# Reading a nanobody interface through its mutations

The target is a SnoaL-like domain-containing protein from Pelagibacterium.

Target sequence: MKTKITLSGECGNSPKNAFAEKVAVAVLTSDAEMLTQTLTGDCVVAFPDGREARGVEAALAAIAELGAAPEALTITHAITHGRVGAVNGTLVRAGKSVGFAFFLDFKNAKADSIAAIRLYRD

Starting nanobody, numbered sequentially rather than by an antibody scheme: QVQLVESGGGLVQAGGSLRLSCAASGFTLSNATTHWYRQAPGKEREWVAAILSRGDRTHYADSVKGRFTISRDNAKNTVYLQMNSLKPEDTAVYYCNVGGWESPDEYYNYWGQGTQVTVSS

Structure prediction before any mutation:
Amino acid sequence: MKTKITLSGECGNSPKNAFAEKVAVAVLTSDAEMLTQTLTGDCVVAFPDGREARGVEAALAAIAELGAAPEALTITHAITHGRVGAVNGTLVRAGKSVGFAFFLDFKNAKADSIAAIRLYRD
Amino acid sequence: QVQLVESGGGLVQAGGSLRLSCAASGFTLSNATTHWYRQAPGKEREWVAAILSRGDRTHYADSVKGRFTISRDNAKNTVYLQMNSLKPEDTAVYYCNVGGWESPDEYYNYWGQGTQVTVSS
């Protein structure tokens, strides 16, 4: 089964915005390769139900518990400012369409690693 | 056409061992992260382990850490899950899964059919 990913189309001249978009996709598709390379060792991932996962292994496990890649995923916006990124969109899982948003904290202004993720979902 | 086929499941007594295999065709497993998931009756699917494309990075759920080992044989295009010190709570259907980008806007996500593991007390 292939998942259809529709990106925002607005990240072409902003490497930081493109990075934030890819991180959001990696979380929603459980892309452990991407996440292991980008999450800091002391990262914190917060979920809509109030759970927090600290560290890469706990984050991977908690993200995997969200399920496999959705049937469809559309990114609407991916923006960054300073050490913060935000990404929103919609996904389809088990035939239901839901909205989501992420806030991302970069480790530093270079925006090549993620210190925190906070996921919101409908 | 991509296919993932799990095998090696069966009935085993608690404390025993099994080795699961996930053989791929139409896809090269060393190009992506491979996951093992499991699903017990009436439960949600649970992540078990992952091996990254390079094969030198592995990750495990806390419930299996120290008992299970994920590995890959690139020549056979096969990922393994060695399961030791099995417990009744490890009883589940075990699935392998791969996902990754084929192009900037095309993601692939493939599952096998699963293999049953039953651990008796």

All structures and binding effects here are computed, not measured.

## CDR3 and the target's N-terminal strand

Trial 1 makes N109T in the binder's CDR3. N109 forms a backbone-to-backbone hydrogen bond with target M1 and rests against target A69. When N109T is introduced, the complex is predicted to be much tighter, and this design becomes the current lead.

T109 keeps the backbone bond but leaves target A69. Elsewhere, binder H59 gains a hydrogen bond to target E57, binder E102 packs against target K2, and binder Y107 loses its packing with target I5. Threonine favors an extended backbone and may steady the pairing with the target strand, though the contacts do not clearly explain so large a gain.

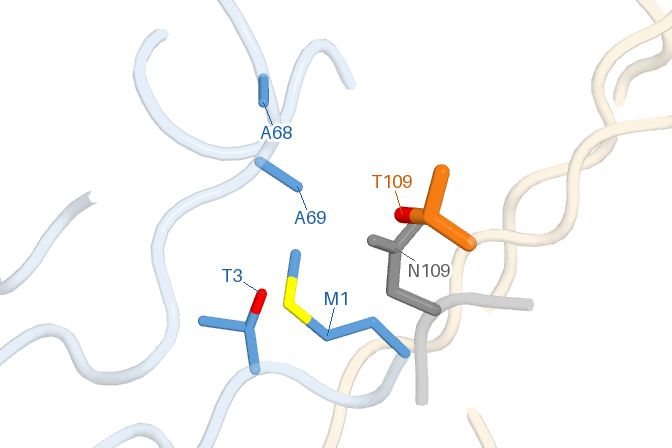
N109T, with the old side chain in gray, the new one in orange, and target M1, T3, A68 and A69 in blue. Throughout, dashed lines are the polar contacts of just the one model drawn; some don't hold up in repeat predictions, and the text doesn't count them.

Trial 2 makes E102D+D105G+Y107H+Y110W, all in CDR3. E102 lies against target K2, while D105 forms a salt bridge with target K4 and a backbone bond with target I5. Y107 pairs with the backbone of target T3 and contacts target T29 and D31, and Y110 grazes target M1 and K2. Introduced into the binder, these mutations give a predicted affinity that is severely compromised.

No reliable bound structure emerges. Removing two acids beside target lysines is a plausible cause, but the four effects cannot be separated.

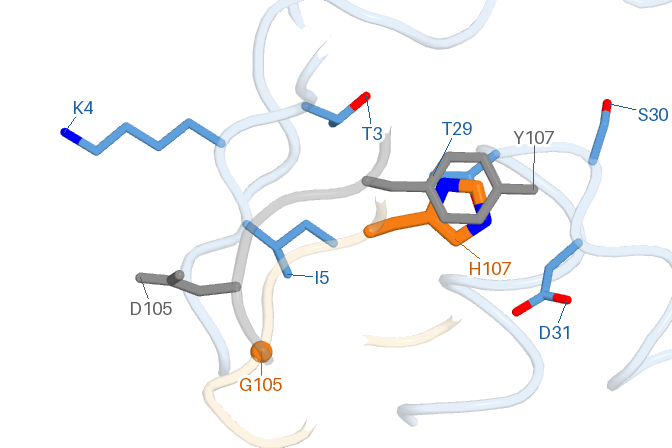
Y107H and D105G beside target T3, K4, I5, T29, S30 and D31.

## The edge of CDR2

Trial 3 makes R54I in CDR2, where the arginine only brushes E33 and Q37 on a target helix. Binding after R54I is predicted to be sharply reduced.

I54 has just a glancing contact with target E33. Binder H59 loses its packing with target T36, binder E102 loses its packing with target K2, and binder E46 now sits near the like-charged target E65. These scattered shifts may matter more than the small local change.

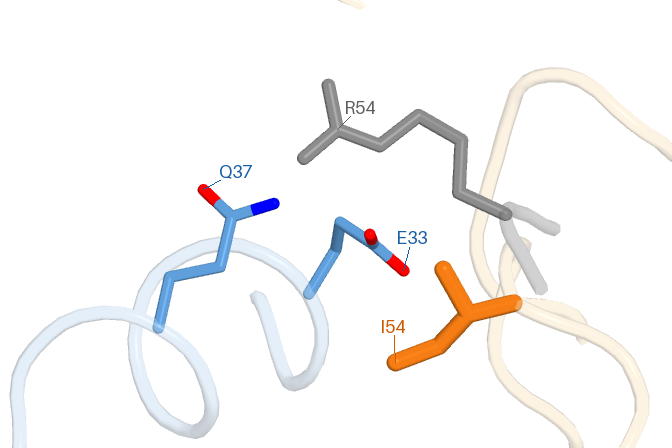
R54I near target E33 and Q37.

## The strand lysines and the helical face

Trial 4 makes E102R, reversing the charge of a CDR3 residue that lies against target K2. With E102R, the design is expected to be a far poorer binder than the current lead.

The nanobody cannot be confidently placed on the target. A likely reason is repulsion, since the arginine would face a strand carrying target K2 and K4.

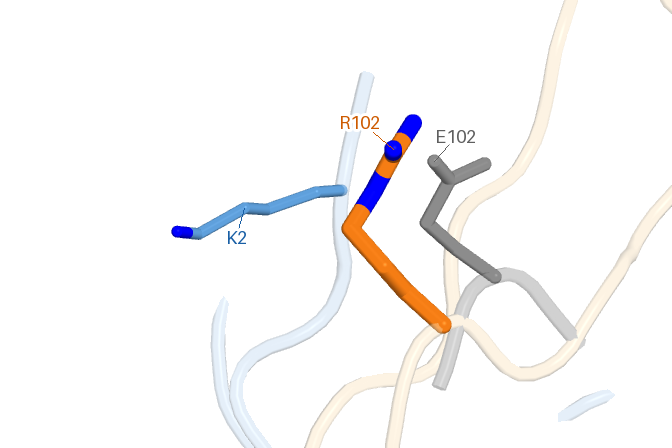
E102R beside target K2.

Trial 5 makes T33R+L52F+E106R+Y108W across all three CDRs. Binder T33 hydrogen-bonds to target E33, and L52 sits against target A32, E33 and T36. E106 skims target K2 and T3, as Y108 does target M1 and K2. The predicted effect on affinity is strongly detrimental.

The complex is too uncertain to show new contacts. All four side chains grow and two become positive, so crowding and repulsion could both contribute.

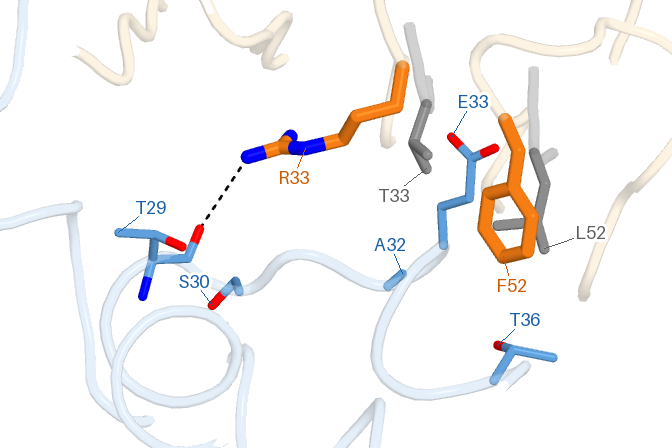
L52F and T33R near target T29, S30, A32, E33 and T36.

Trial 6 makes S53Q+R54H+H59R+D105A. In CDR2, S53 hydrogen-bonds to target E33 through both backbone and side chain, and R54 grazes target E33 and Q37. H59 nestles among target T36, E57 and L60, bonding to that glutamate. In CDR3, D105 holds target K4 and I5. When these mutations are introduced, the modelled complex is much weaker.

It has no dependable binding geometry. Alanine cannot form the salt bridge to target K4, and arginine may fit the histidine's site poorly, but neither is tested alone.

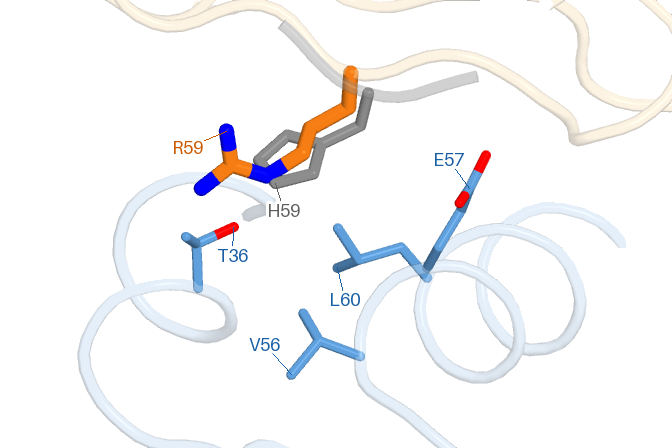
H59R among target T36, V56, E57 and L60.

Trial 7 makes S53R+E102W+T109I+Y110E. S53 in CDR2 bonds to target E33. In CDR3, E102 contacts target K2, T109 pairs with the backbone of target M1, and Y110 brushes target M1 and K2. Introduced together, the mutations give a computed affinity that is greatly reduced.

R53 keeps the backbone bond to target E33 and adds packing and a salt bridge. W102 and binder Y108 lie against target K2, I109 keeps its backbone bond and reaches target A69, and E110 grazes target M1. These reasonable-looking contacts do not explain the loss, and they show that a new salt bridge guarantees nothing about the whole design.

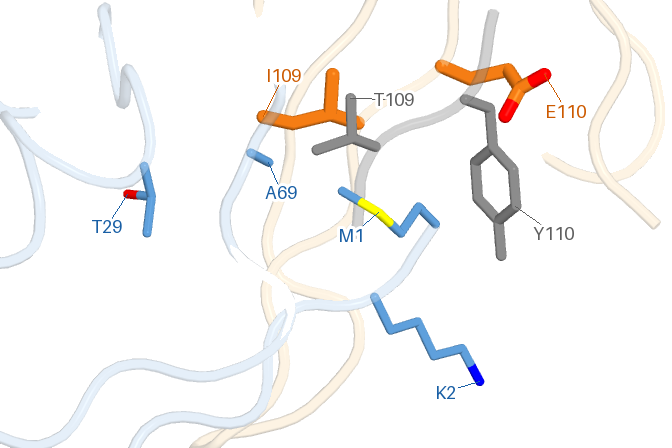
T109I and Y110E near target M1, K2, T29 and A69.

## CDR3 side chains around target K2 and K4

Trial 8 makes D105N. The aspartate has a salt bridge to target K4 and a backbone bond to target I5. Binding after D105N is predicted to be reduced.

N105 keeps the backbone bond and adds a hydrogen bond to the backbone of target I5, but the salt bridge is gone. Asparagine is nearly the same shape as aspartate, so the comparison suggests that the charge itself is useful.

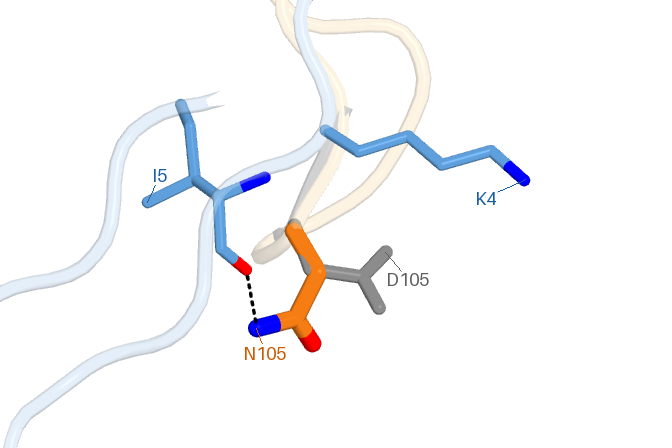
D105N beside target K4 and I5.

Trial 9 makes A32S+T33A+E102V+D105L. In CDR1, binder A32 lightly touches target E33, and binder T33 hydrogen-bonds to it. E102 contacts target K2, and D105 holds target K4 and I5. This design is expected to be a poorer binder than the current lead.

S32 and A33 only skim the target, and V102 has no lasting contact. L105 keeps the backbone bond and packs against target I5 and L7. Binder E106 and Y108 settle against target K2, the glutamate forming a salt bridge, while binder Y107 leaves target D31. The new contacts apparently fail to repay those lost, though no single mutation can be blamed.

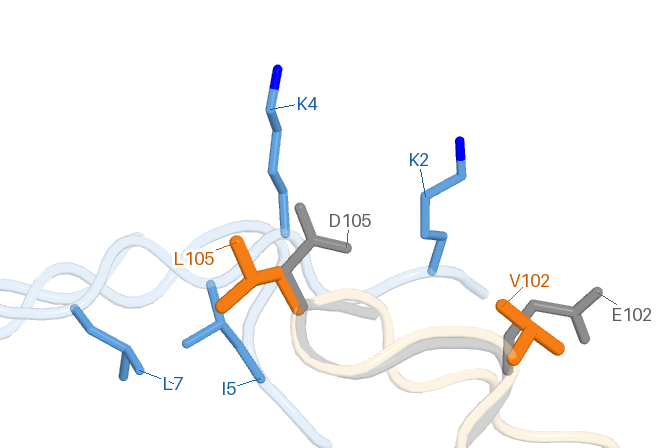
D105L and E102V near target K2, K4, I5 and L7.

Trial 10 makes E106R alone, at a position that only grazes target K2 and T3. The predicted effect on affinity is severely detrimental.

No trustworthy bound arrangement is found. As at position 102, a positive charge near the target's lysines is the likely problem. Charges act over a distance, so even a residue with little direct contact can matter.

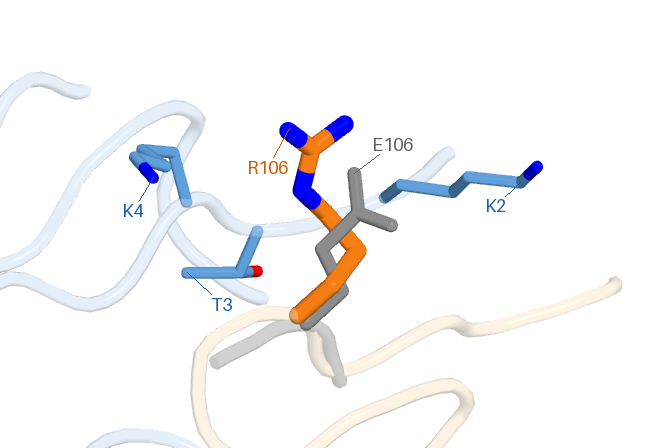
E106R near target K2, T3 and K4.

Trial 11 makes Y108N, replacing a tyrosine in light contact with target M1 and K2. When Y108N is introduced, the complex is predicted to be much weaker.

N108 packs against target K2, as does binder E106, which also gains a salt bridge to it, while binder E102 loses its packing there. Target A32 exchanges binder L52 for binder T33 as a neighbor. These rearrangements offer no clear explanation; the aromatic ring may help CDR3 hold its shape.

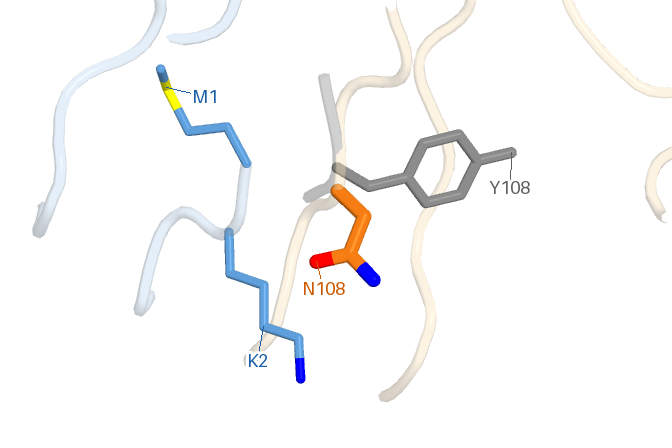
Y108N beside target M1 and K2.

Trial 12 makes E106T, again changing the glutamate that skims target K2 and T3. Introduced into the binder, E106T gives a predicted affinity that is improved. The current lead now carries E106T+N109T.

T106 packs against target K2. Its neighbors D105 and Y107 both bond to the target's backbone, and a short, beta-branched residue between them may suit that extended stretch while meeting the nonpolar stem of the lysine.

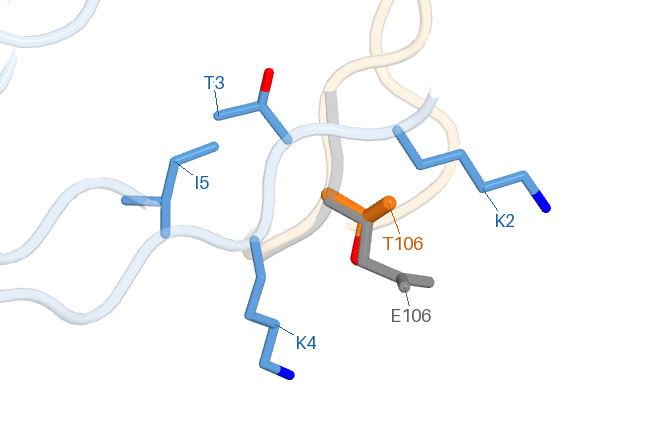
E106T alongside target K2, T3, K4 and I5.

## CDR1, CDR2 and the surface around target T29 to E33

Trial 13 makes T33R alone in CDR1, where the threonine hydrogen-bonds to target E33. Binding after T33R is predicted to be greatly reduced.

R33 lies against target E33 without forming a salt bridge and bonds to the backbone of target S30. Binder W47, in the framework, loses its contacts with target A64 and E65, and binder H59 loses its bond to target E57. The long side chain probably disturbs how the nanobody sits on the helices.

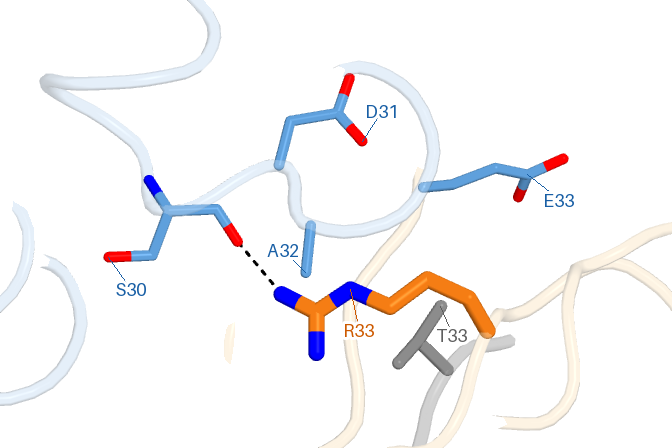
T33R near target S30, D31, A32 and E33.

Trial 14 makes D56G in CDR2, at a residue with no persistent target contact. With D56G, the binder is expected to be on par with the current lead, which is retained.

G56 makes no lasting contact either, which is consistent with a side chain that contributes little to the interface.

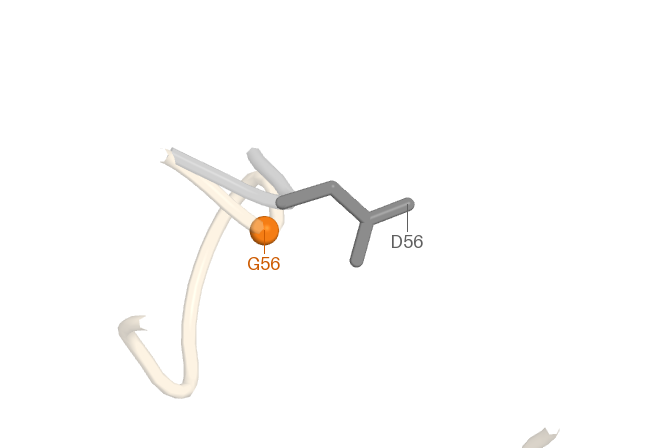
D56G, with no target residue close enough to be drawn.

Trial 15 makes S53Q+R54I+D56G+T109H. In CDR2, S53 bonds to target E33 through backbone and side chain, R54 brushes target E33 and Q37, and D56 has no steady partner. In CDR3, T109 pairs with the backbone of target M1. The predicted effect on affinity is beneficial, and all four mutations join E106T in the current lead.

Q53 keeps only the backbone bond to target E33, I54 adds a backbone bond to the same residue, and G56 remains unengaged. H109 keeps the pairing with target M1 and gains a hydrogen bond to the backbone of target T29. Either new bond might help, but no mutation can take the credit individually. R54I alone is strongly unfavorable in trial 3, so its effect seems to depend on, or be offset by, the other changes.

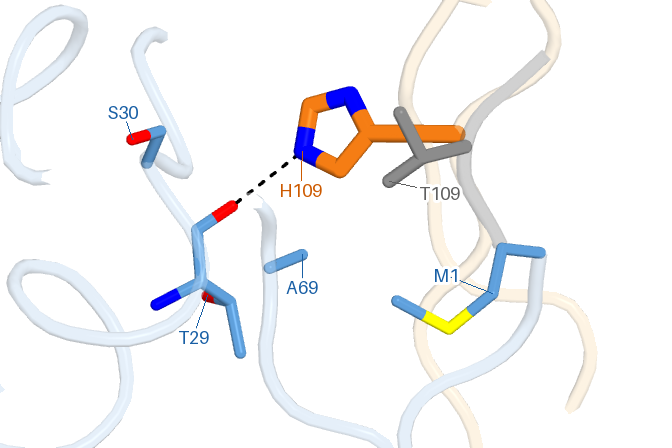
T109H near target M1, T29, S30 and A69.

## The middle of the CDR3 strand

Trial 16 makes T106E, restoring glutamate where threonine rests against target K2. When T106E is introduced, the predicted strength of the complex is about the same, and the current lead keeps T106.

E106 now packs against target K4, which may make up for the lost contact. The advantage of threonine in trial 12 therefore appears to depend on the surrounding sequence.

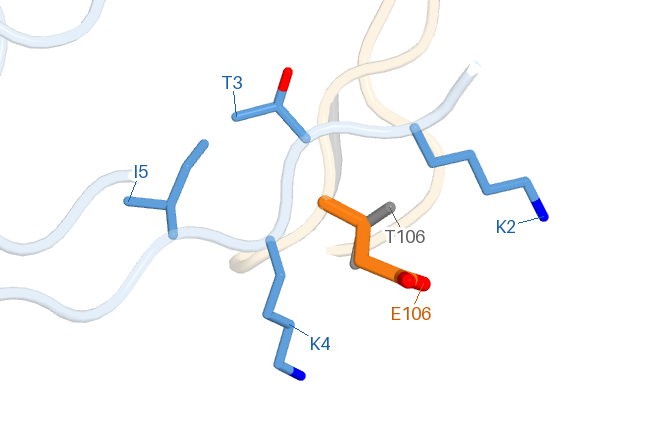
T106E alongside target K2, T3, K4 and I5.

Trial 17 makes D105E+T106A+Y107R+Y108Q. D105 packs and forms a salt bridge with target K4 and bonds to the backbone of target I5, while T106 contacts target K2. Y107 pairs with target T3 and lies against target T29 and D31, and Y108 grazes target M1 and K2. Introduced into the binder, this set gives a predicted affinity that is severely compromised, and it is not kept.

The variant has no reliable placement on the target. Losing both aromatic rings and adding a positive charge near the target's lysines are plausible causes that this trial cannot separate.

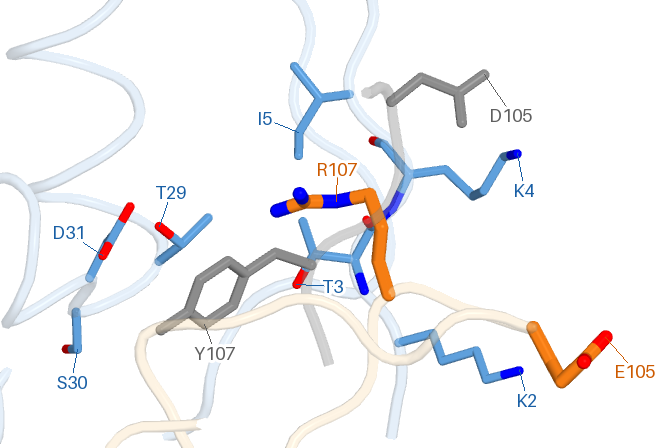
Y107R and D105E, laid onto the earlier design's pose, near target K2 to I5 and T29 to D31.

## The whole interface

The best design overall comes from trial 15. It differs from the start by S53Q+R54I+D56G+E106T+N109H, is predicted to bind far better, and has a confidently modelled interface.

Final sequence: QVQLVESGGGLVQAGGSLRLSCAASGFTLSNATTHWYRQAPGKEREWVAAILQIGGRTHYADSVKGRFTISRDNAKNTVYLQMNSLKPEDTAVYYCNVGGWESPDTYYHYWGQGTQVTVSS

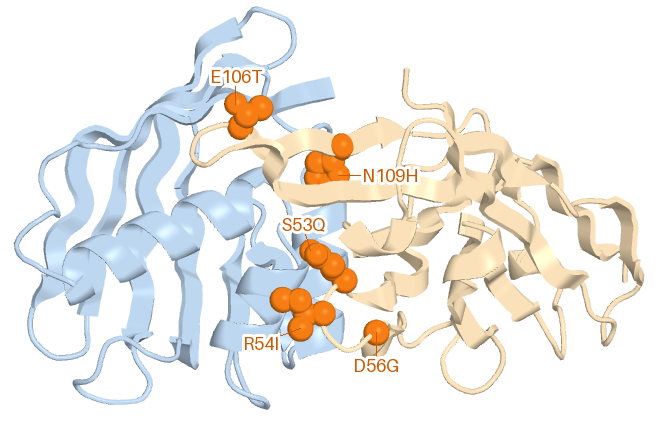
The final complex, with the target in pale blue, the binder in pale orange, and side chains that differ from the start as orange spheres.

The predictions favor a CDR3 that runs along the target's N-terminal strand, with binder positions 105, 107 and 109 making backbone bonds to target I5, T3 and M1. They favor acids at 102 and 105 opposite target K2 and K4, threonine or glutamate at 106, and tyrosine at 108. At 109, threonine is preferred to asparagine, and histidine works as part of a combination. Binder W101 packs against target I5 and V25, and Y107 against target T29 and D31, though neither aromatic residue is tested alone.

On the helical face, the favored design meets target E33 with the small, polar T33 and the backbone of positions 53 and 54. Binder L52 supplies nonpolar packing nearby, and H59 both packs and hydrogen-bonds at target E57. The framework residues Y37 and W47 cover the patch around target A64, and K65 forms a salt bridge with target E57, although no trial varies them.

The predictions disfavor arginine at binder positions 33, 102 and 106, a neutral residue at 105, asparagine at 108, and R54I on its own. A light contact is no assurance that a position is free to change, so each mutation needs to be judged in the sequence that will carry it.